Scientist: The target is the integron cassette protein Hfx-Cass5 domain-containing protein from Shewanella: MEVIERVEILENNQLIVVLASGGDPSYQYIYREAAEVNWDNNLKAFKSPPPREWSHSDWFHHIIKVAKNCSINLSLNNETTWVNIPNNVKEQMLVCKNT

The starting nanobody, numbered sequentially, is: EVKLVESGGGLVQPGGSLRLSCAASGSSIDPFKMGWYRQTPGKQRDLVADINIIGVTNYGDSVKGRFTISRDNTKNTVYLQMNSLKPEDTAVYYCYGYSPPSRRYWGQGTQVTVSS

Predicted starting complex, target first:
């Protein structure tokens, strides 16, 4: 279980998902499972490219799915901070498909 | 290479319903955001609905509450349930799929006509 500390859209429009634990060196290999998602060791975060066809919420869901495929279960909690995330985008990111 | 084939279009009276299907072949739709666009003559294609890789949906304002998009990855198919149809819903409906970095595909379109 990896707790998400922060979800942020950077000024260059990339999405980052910052881990409270600071992550693990092995997270650098996530690129093998996910086109265009990388681990940024300076930010302690999974990082997407700037959106083209997919939205920031699509990239967020993709990061969660790819991490899970790598046995990294990312979770949000009440202390997760949201930086430069419009409310409608945050609502989209929080939508879960139960089925 | 992915091929998308739409079906289910036709003529329907106002207030009626139709269900469109988009069957994909050549590769799994699992890594794709899938969607439906529609086009009337002389206008650009408008987003009707899309559904991302984990099933989260988005709708155009004019169809919200009346249309429902869904996907069945085991059948490699995307659906659009269209209820309470209006004359302004008349258009060619196109299935669309996109997966980064550059895998994008369009279907050939299916005509939907809502008329008395």

All structures, and all verdicts on binding, are computed rather than measured.

The first mutant swaps binder Ile29 to Asp and Ser102 to Arg, neither in steady contact with the target. Is the target predicted to be held more firmly?

Colleague: No, far less firmly. No reliable pose emerges, so contacts can't explain it. The starting design remains our template.

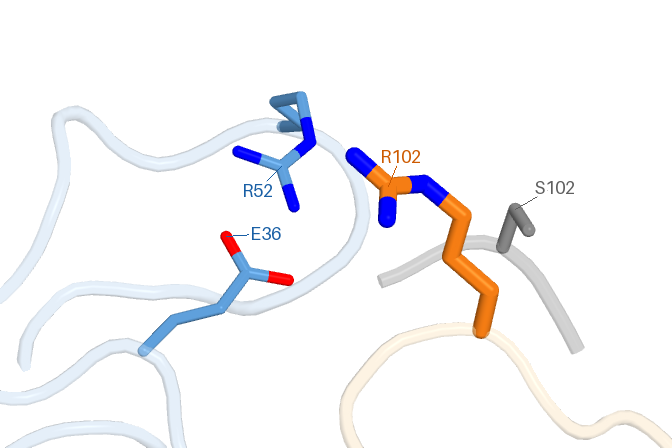
Ser102 to Arg near target Glu36 and Arg52, with the old side chain gray, the new orange and target residues blue. Only one of the repeated predictions is pictured each time, with dashes for its possible hydrogen bonds; the description keeps to bonds found in a majority of the models.

Scientist: In CDR2, Ile53 rests on target Trp54, His62 and Lys65, and Val56 on target His61 and Val95. What does swapping both to Leu do to predicted binding?

Colleague: It strengthens it, making this the template. Leu53 keeps those contacts and adds a backbone hydrogen bond with Lys65, while Leu56 also reaches target Gln92. Leucine's shape may fill this surface better, though neither swap is isolated.

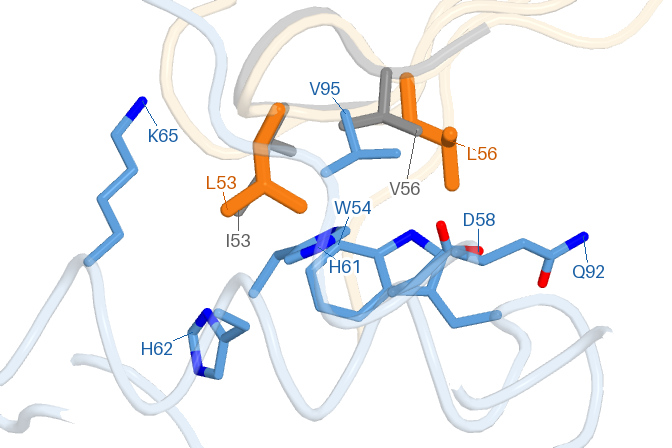
Ile53 to Leu and Val56 to Leu, with target Trp54, His61, His62, Lys65, Gln92 and Val95.

Scientist: Evaluate Tyr96 to Lys in CDR3, where the tyrosine hydrogen-bonds to target Glu53.

Colleague: Predicted affinity increases, and the swap is kept. Lys96 forms a salt bridge with Glu53, so the gain probably comes from pairing opposite charges.

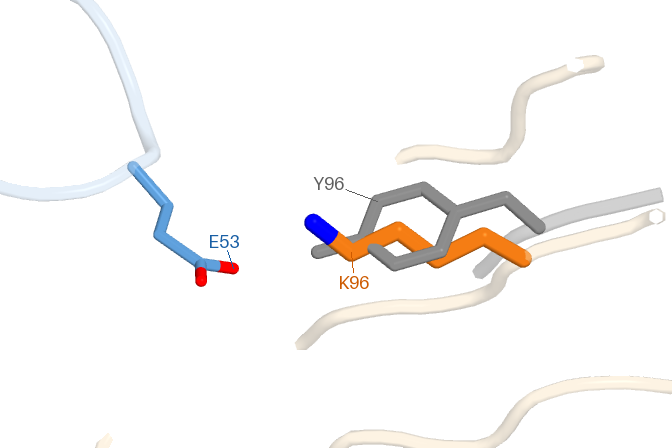
Tyr96 to Lys beside target Glu53.

Scientist: Binder Pro100 lies against target Trp54 and Trp59. Does Pro100 to Thr give a firmer modelled grip?

Colleague: No, a much weaker one, without a dependable pose. In this template, proline's ring may be needed to stiffen CDR3 and cover the tryptophans.

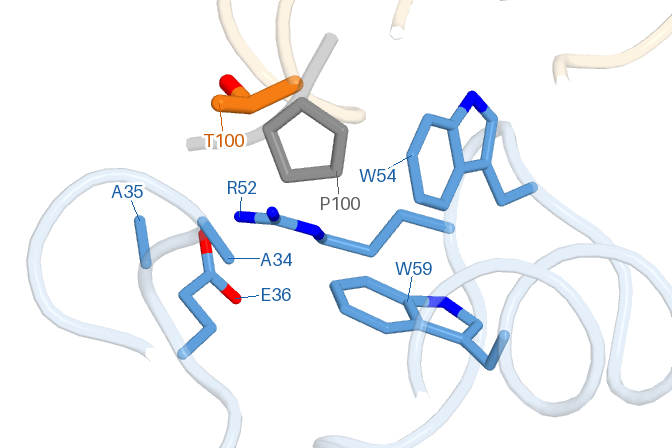
Pro100 to Thr laid onto the earlier pose, with target Ala34, Ala35, Trp54 and Trp59.

Scientist: What does combining Ile29 to Asp, Pro100 to Thr, Ser102 to Arg and Ile54 to Phe do? Binder Ile54 touches target His61, Pro100 touches the tryptophans, and the others lack steady contacts.

Colleague: It strengthens predicted binding, and all four enter the template. The pose shifts. Binder Phe54 packs against target His61 and Ile64 and hydrogen-bonds to Lys97, backbone to backbone. Arg102 forms a salt bridge with target Glu36, though near the like-charged Arg52. Thr100 grazes target Ala34 and Trp54, and Asp29 stays free.

Binder Phe32 now settles on target Trp54, Asp58 and His61, while binder Asp30 loses its salt bridge to Lys65 and Leu53 leaves Trp54. Three of these swaps fared badly earlier, so they seem to depend on their context. Phe54 is the newcomer, but it is never tried alone.

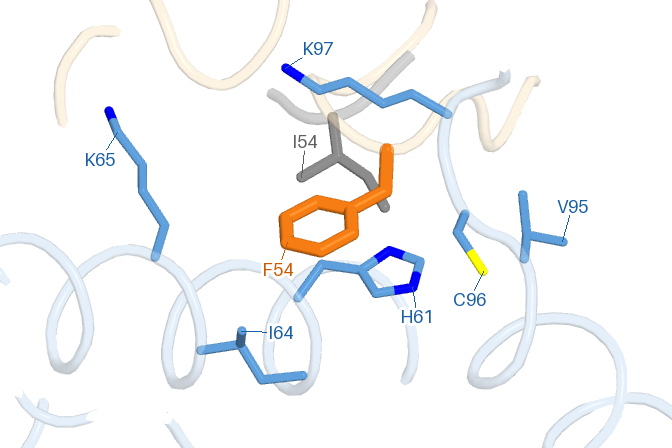
Ile54 to Phe, with target His61, Ile64 and Lys97.

Scientist: Evaluate Lys33 to Arg in CDR1. The lysine packs against target Trp54 and Asp58 and forms a salt bridge with the latter.

Colleague: Predicted affinity falls sharply. Arg33 keeps the bridge and the Trp54 contact but no longer packs against Asp58, and binder Arg102 loses its packing on target Glu36. Charge alone seems insufficient, and arginine's broader tip may fit poorly.

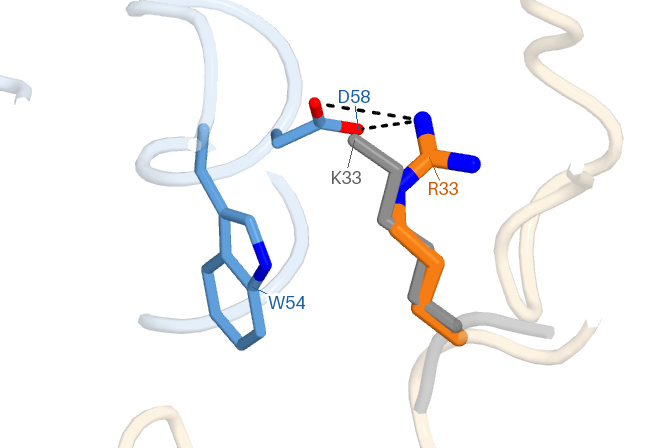
Lys33 to Arg, with target Trp54 and Asp58.

Scientist: Binder Pro101 now nestles against target Ala35, Trp54 and Trp59. Is Pro101 to Ile expected to hold the target more firmly?

Colleague: No, less firmly. Ile101 only brushes target Ala34, while binder Arg102 moves onto the tryptophans. The loop apparently rearranges, suggesting that proline's shape matters beyond its hydrophobicity.

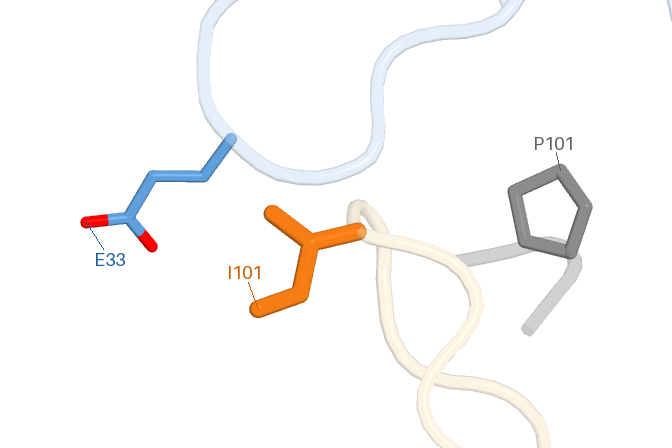
Pro101 to Ile near target Glu33, with the old binder laid onto the new pose.

Scientist: What do Pro31 to Val and Arg103 to Glu do? Binder Pro31 has no steady contact, and Arg103 just grazes target Ala34.

Colleague: They strengthen predicted binding and give us a new template. Glu103 packs against Ala34, while Val31 stays clear of the target. Less positive charge between binder Arg102 and Arg104 might help, but the contacts explain little and the credit can't be divided.

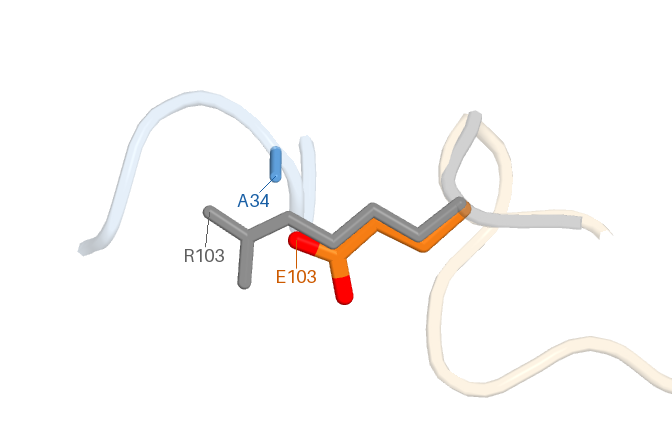
Arg103 to Glu beside target Ala34.

Scientist: Evaluate Thr100 to Pro with Pro101 to Ser. Binder Thr100 now packs against target Ala34 and Ala35 and hydrogen-bonds to Ala34's backbone. Pro101 touches target Ala35, Trp54, Trp59 and His62.

Colleague: Modelled affinity drops steeply. Pro100 only skims Ala35 and His62, and Ser101 skims Ala34. Proline can't donate threonine's hydrogen bond, and serine leaves the aromatic patch, so both probably contribute.

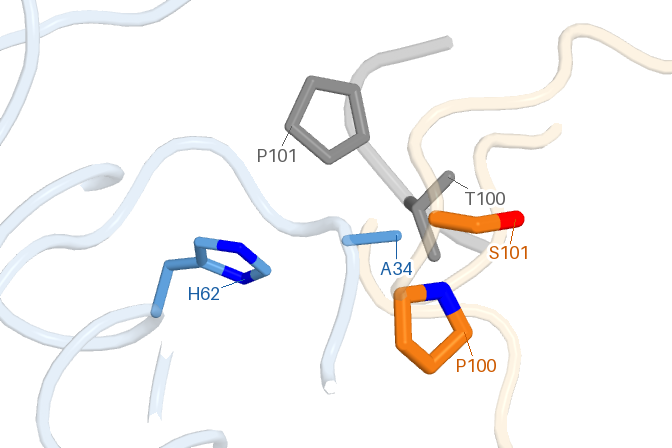
Thr100 to Pro and Pro101 to Ser, with target Ala34 and His62 and the old binder laid onto the new pose.

Scientist: Next come Val31 to Phe, Phe54 to Ile, Leu56 to Val and Thr100 to Pro. Binder Val31 is free, Phe54 meets target His61, Ile64 and Lys97, Leu56 meets target Ser57, His61, Gln92 and Val95, and Thr100 meets the alanines. Is the predicted hold firmer?

Colleague: No, far weaker, and no convincing pose appears. Smaller CDR2 side chains and the loss of threonine's hydrogen bond are plausible causes, but no single swap can be blamed.

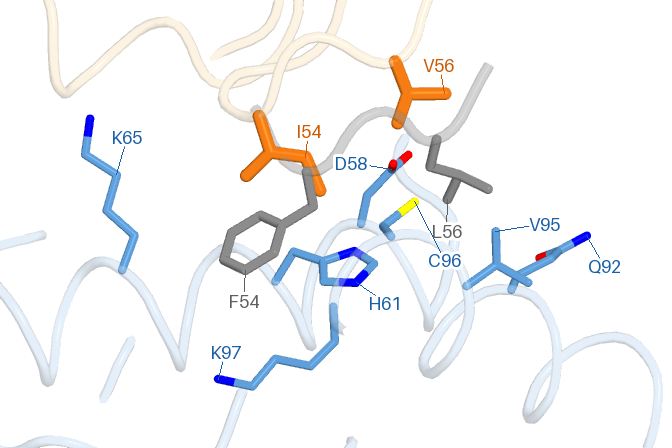
Phe54 to Ile and Leu56 to Val, with target His61, Gln92, Val95 and Lys97.

Scientist: Binder Phe32 spans target Trp54, Asp58, His61, His62 and Lys65, and Pro101 sits on the tryptophans. What does Phe32 to Leu with Pro101 to Met do?

Colleague: It greatly weakens predicted binding, leaving the pose uncertain. Both replacements are hydrophobic, so the aromatic patch may need the rings' shapes.

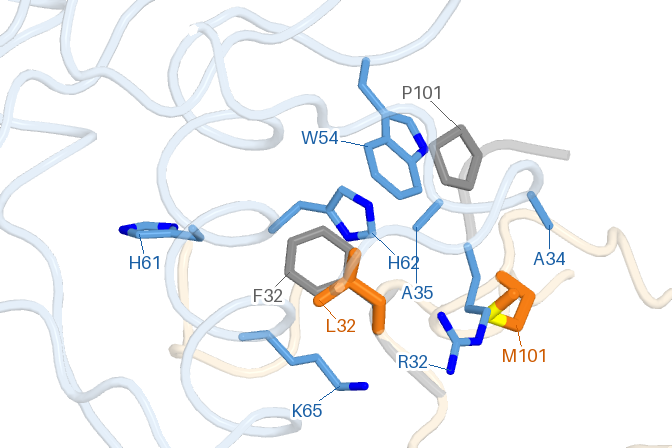
Phe32 to Leu and Pro101 to Met laid onto the earlier pose, with target Ala35, Trp54, His61 and His62.

Scientist: Evaluate Asn52 to Lys with Leu53 to Gln. Binder Asn52 hydrogen-bonds to target Asp58 and His61, and Leu53 leans on target Lys65.

Colleague: Computed affinity decreases heavily, again without a trustworthy pose. Lysine may be too long to reproduce asparagine's bonds, and glutamine offers less nonpolar surface than leucine.

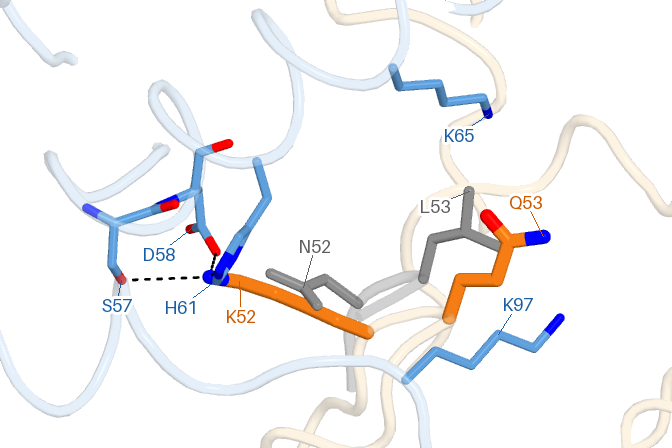
Asn52 to Lys and Leu53 to Gln, with target Asp58, His61 and Lys65.

Scientist: Take Phe32 to Asp, Leu53 to His, Tyr98 to Arg and Pro101 to Ala. Binder Tyr98 hydrogen-bonds to target Glu53 and packs against Trp54, and the others sit as just described. Is the target modelled as more tightly bound?

Colleague: No, much less tightly. Arg98 forms salt bridges with target Glu36 and Glu53, but approaches the positive Arg52. Asp32 touches Trp54 and hydrogen-bonds to His62, His53 stays on Lys65, and Ala101 scarcely touches the target. The new polar bonds apparently can't repay the lost packing.

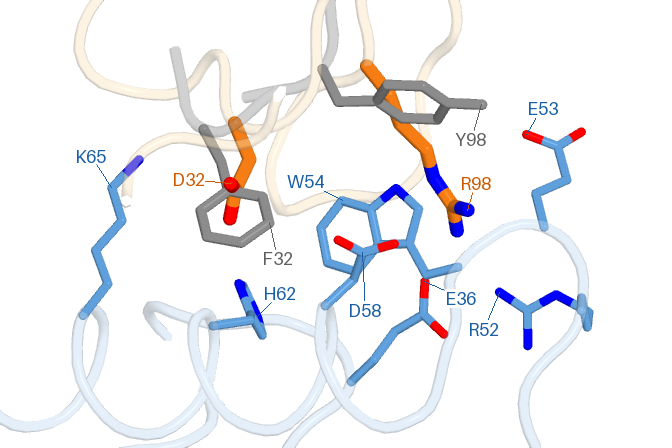
Phe32 to Asp and Tyr98 to Arg, with target Glu36, Arg52, Glu53, Trp54 and His62.

Scientist: What does Gly55 to Ser with Pro101 to Ser do? Binder Gly55 lightly touches target Val95 and Lys97, and Pro101 covers the tryptophans.

Colleague: It weakens predicted binding. Ser55 packs against Lys97, but Ser101 makes no steady contact, and binder Arg102 gives up packing on target Glu36 for the tryptophans. That resembles the Ile101 mutant, pointing to the missing proline.

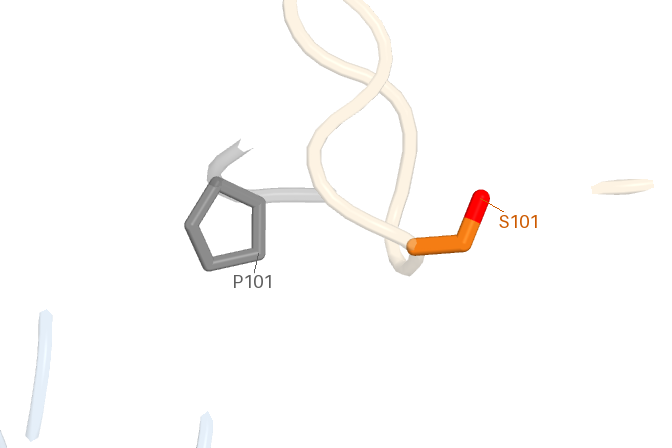
Pro101 to Ser, with the old binder laid onto the new pose and no target residue near enough to draw.

Scientist: Evaluate Leu53 to Tyr with Phe54 to Leu. Binder Leu53 touches target Lys65, and Phe54 touches target His61, Ile64 and Lys97.

Colleague: Expected affinity is far lower. Tyr53 moves to Lys97, and Leu54 touches His61 and Lys97 but loses Ile64 and the backbone bond. Binder Asn52 also loses its bond to His61. CDR2 seems to sit less well, despite a regained salt bridge between binder Lys96 and target Glu53.

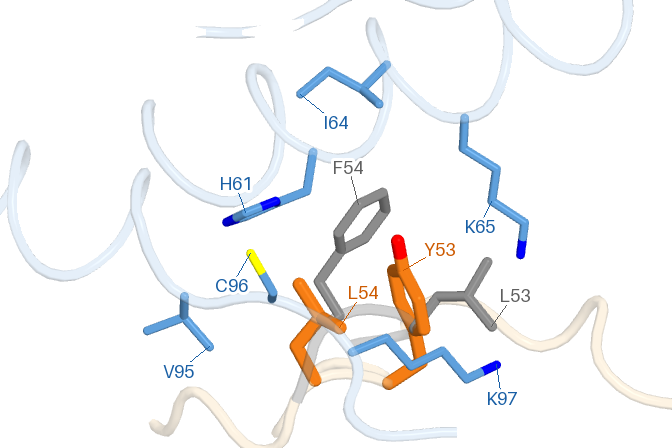
Leu53 to Tyr and Phe54 to Leu, with target His61, Ile64, Lys65 and Lys97.

Scientist: Consider Asp30 to Ile, Phe54 to Leu, Leu56 to Val and Lys96 to Tyr. Binder Asp30 grazes target Lys65, Lys96 only grazes target Glu53, and Phe54 and Leu56 both rest on target His61. Is the predicted grip firmer?

Colleague: No, far looser. Leu54 keeps only His61, Val56 loses target Ser57 and His61, Ile30 still grazes Lys65, and Tyr96 has no steady partner. Thinner packing around His61 is a likely contributor.

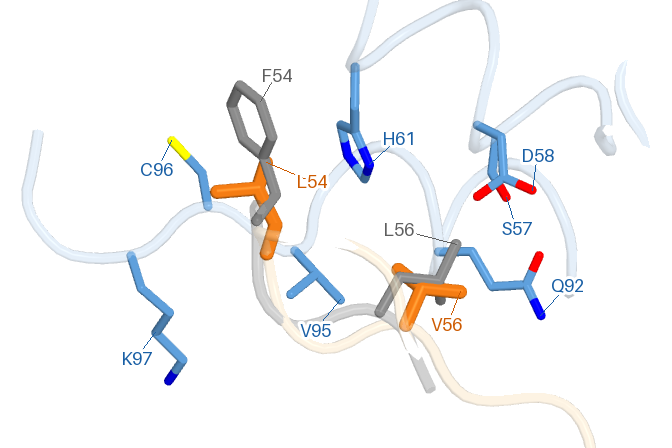
Phe54 to Leu and Leu56 to Val, with target Ser57, His61, Gln92, Val95 and Lys97.

Scientist: Which design comes out best?

Colleague: The template that gained Val31 and Glu103, with a confidently modelled interface and far stronger predicted binding than the start: EVKLVESGGGLVQPGGSLRLSCAASGSSDDVFKMGWYRQTPGKQRDLVADINLFGLTNYGDSVKGRFTISRDNTKNTVYLQMNSLKPEDTAVYYCKGYSTPRERYWGQGTQVTVSS

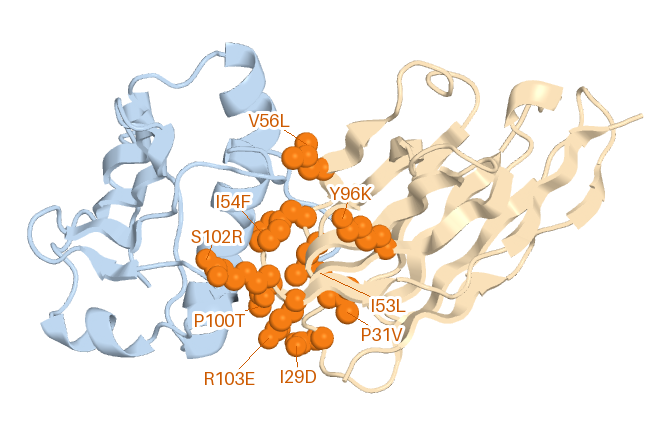
The final complex, with the target pale blue, the binder pale orange and side chains that differ from the start as orange spheres.

Scientist: So what does this target want?

Colleague: The predictions favor rings against its aromatic patch: binder Phe32 on target Trp54, His61 and His62, and binder Pro101 on Trp54 and Trp59. In CDR2, they favor bulky hydrophobic side chains, with Phe54 and Leu56 around target His61 and Leu53 on Lys65.

Polar contacts surround that core. Binder Lys33 and Asn52 engage target Asp58, Tyr98 and Arg104 engage target Glu53, and Arg102 engages target Glu36. Thr100 bonds to the backbone of target Ala34, though it is favored only in the shifted pose.

Avoid replacing Pro101, enlarging Lys33 to Arg, shrinking Phe54 or Leu56, or trading core packing for extra charges. Most of these preferences come from combined swaps, so they are clearer for the set than for any one residue.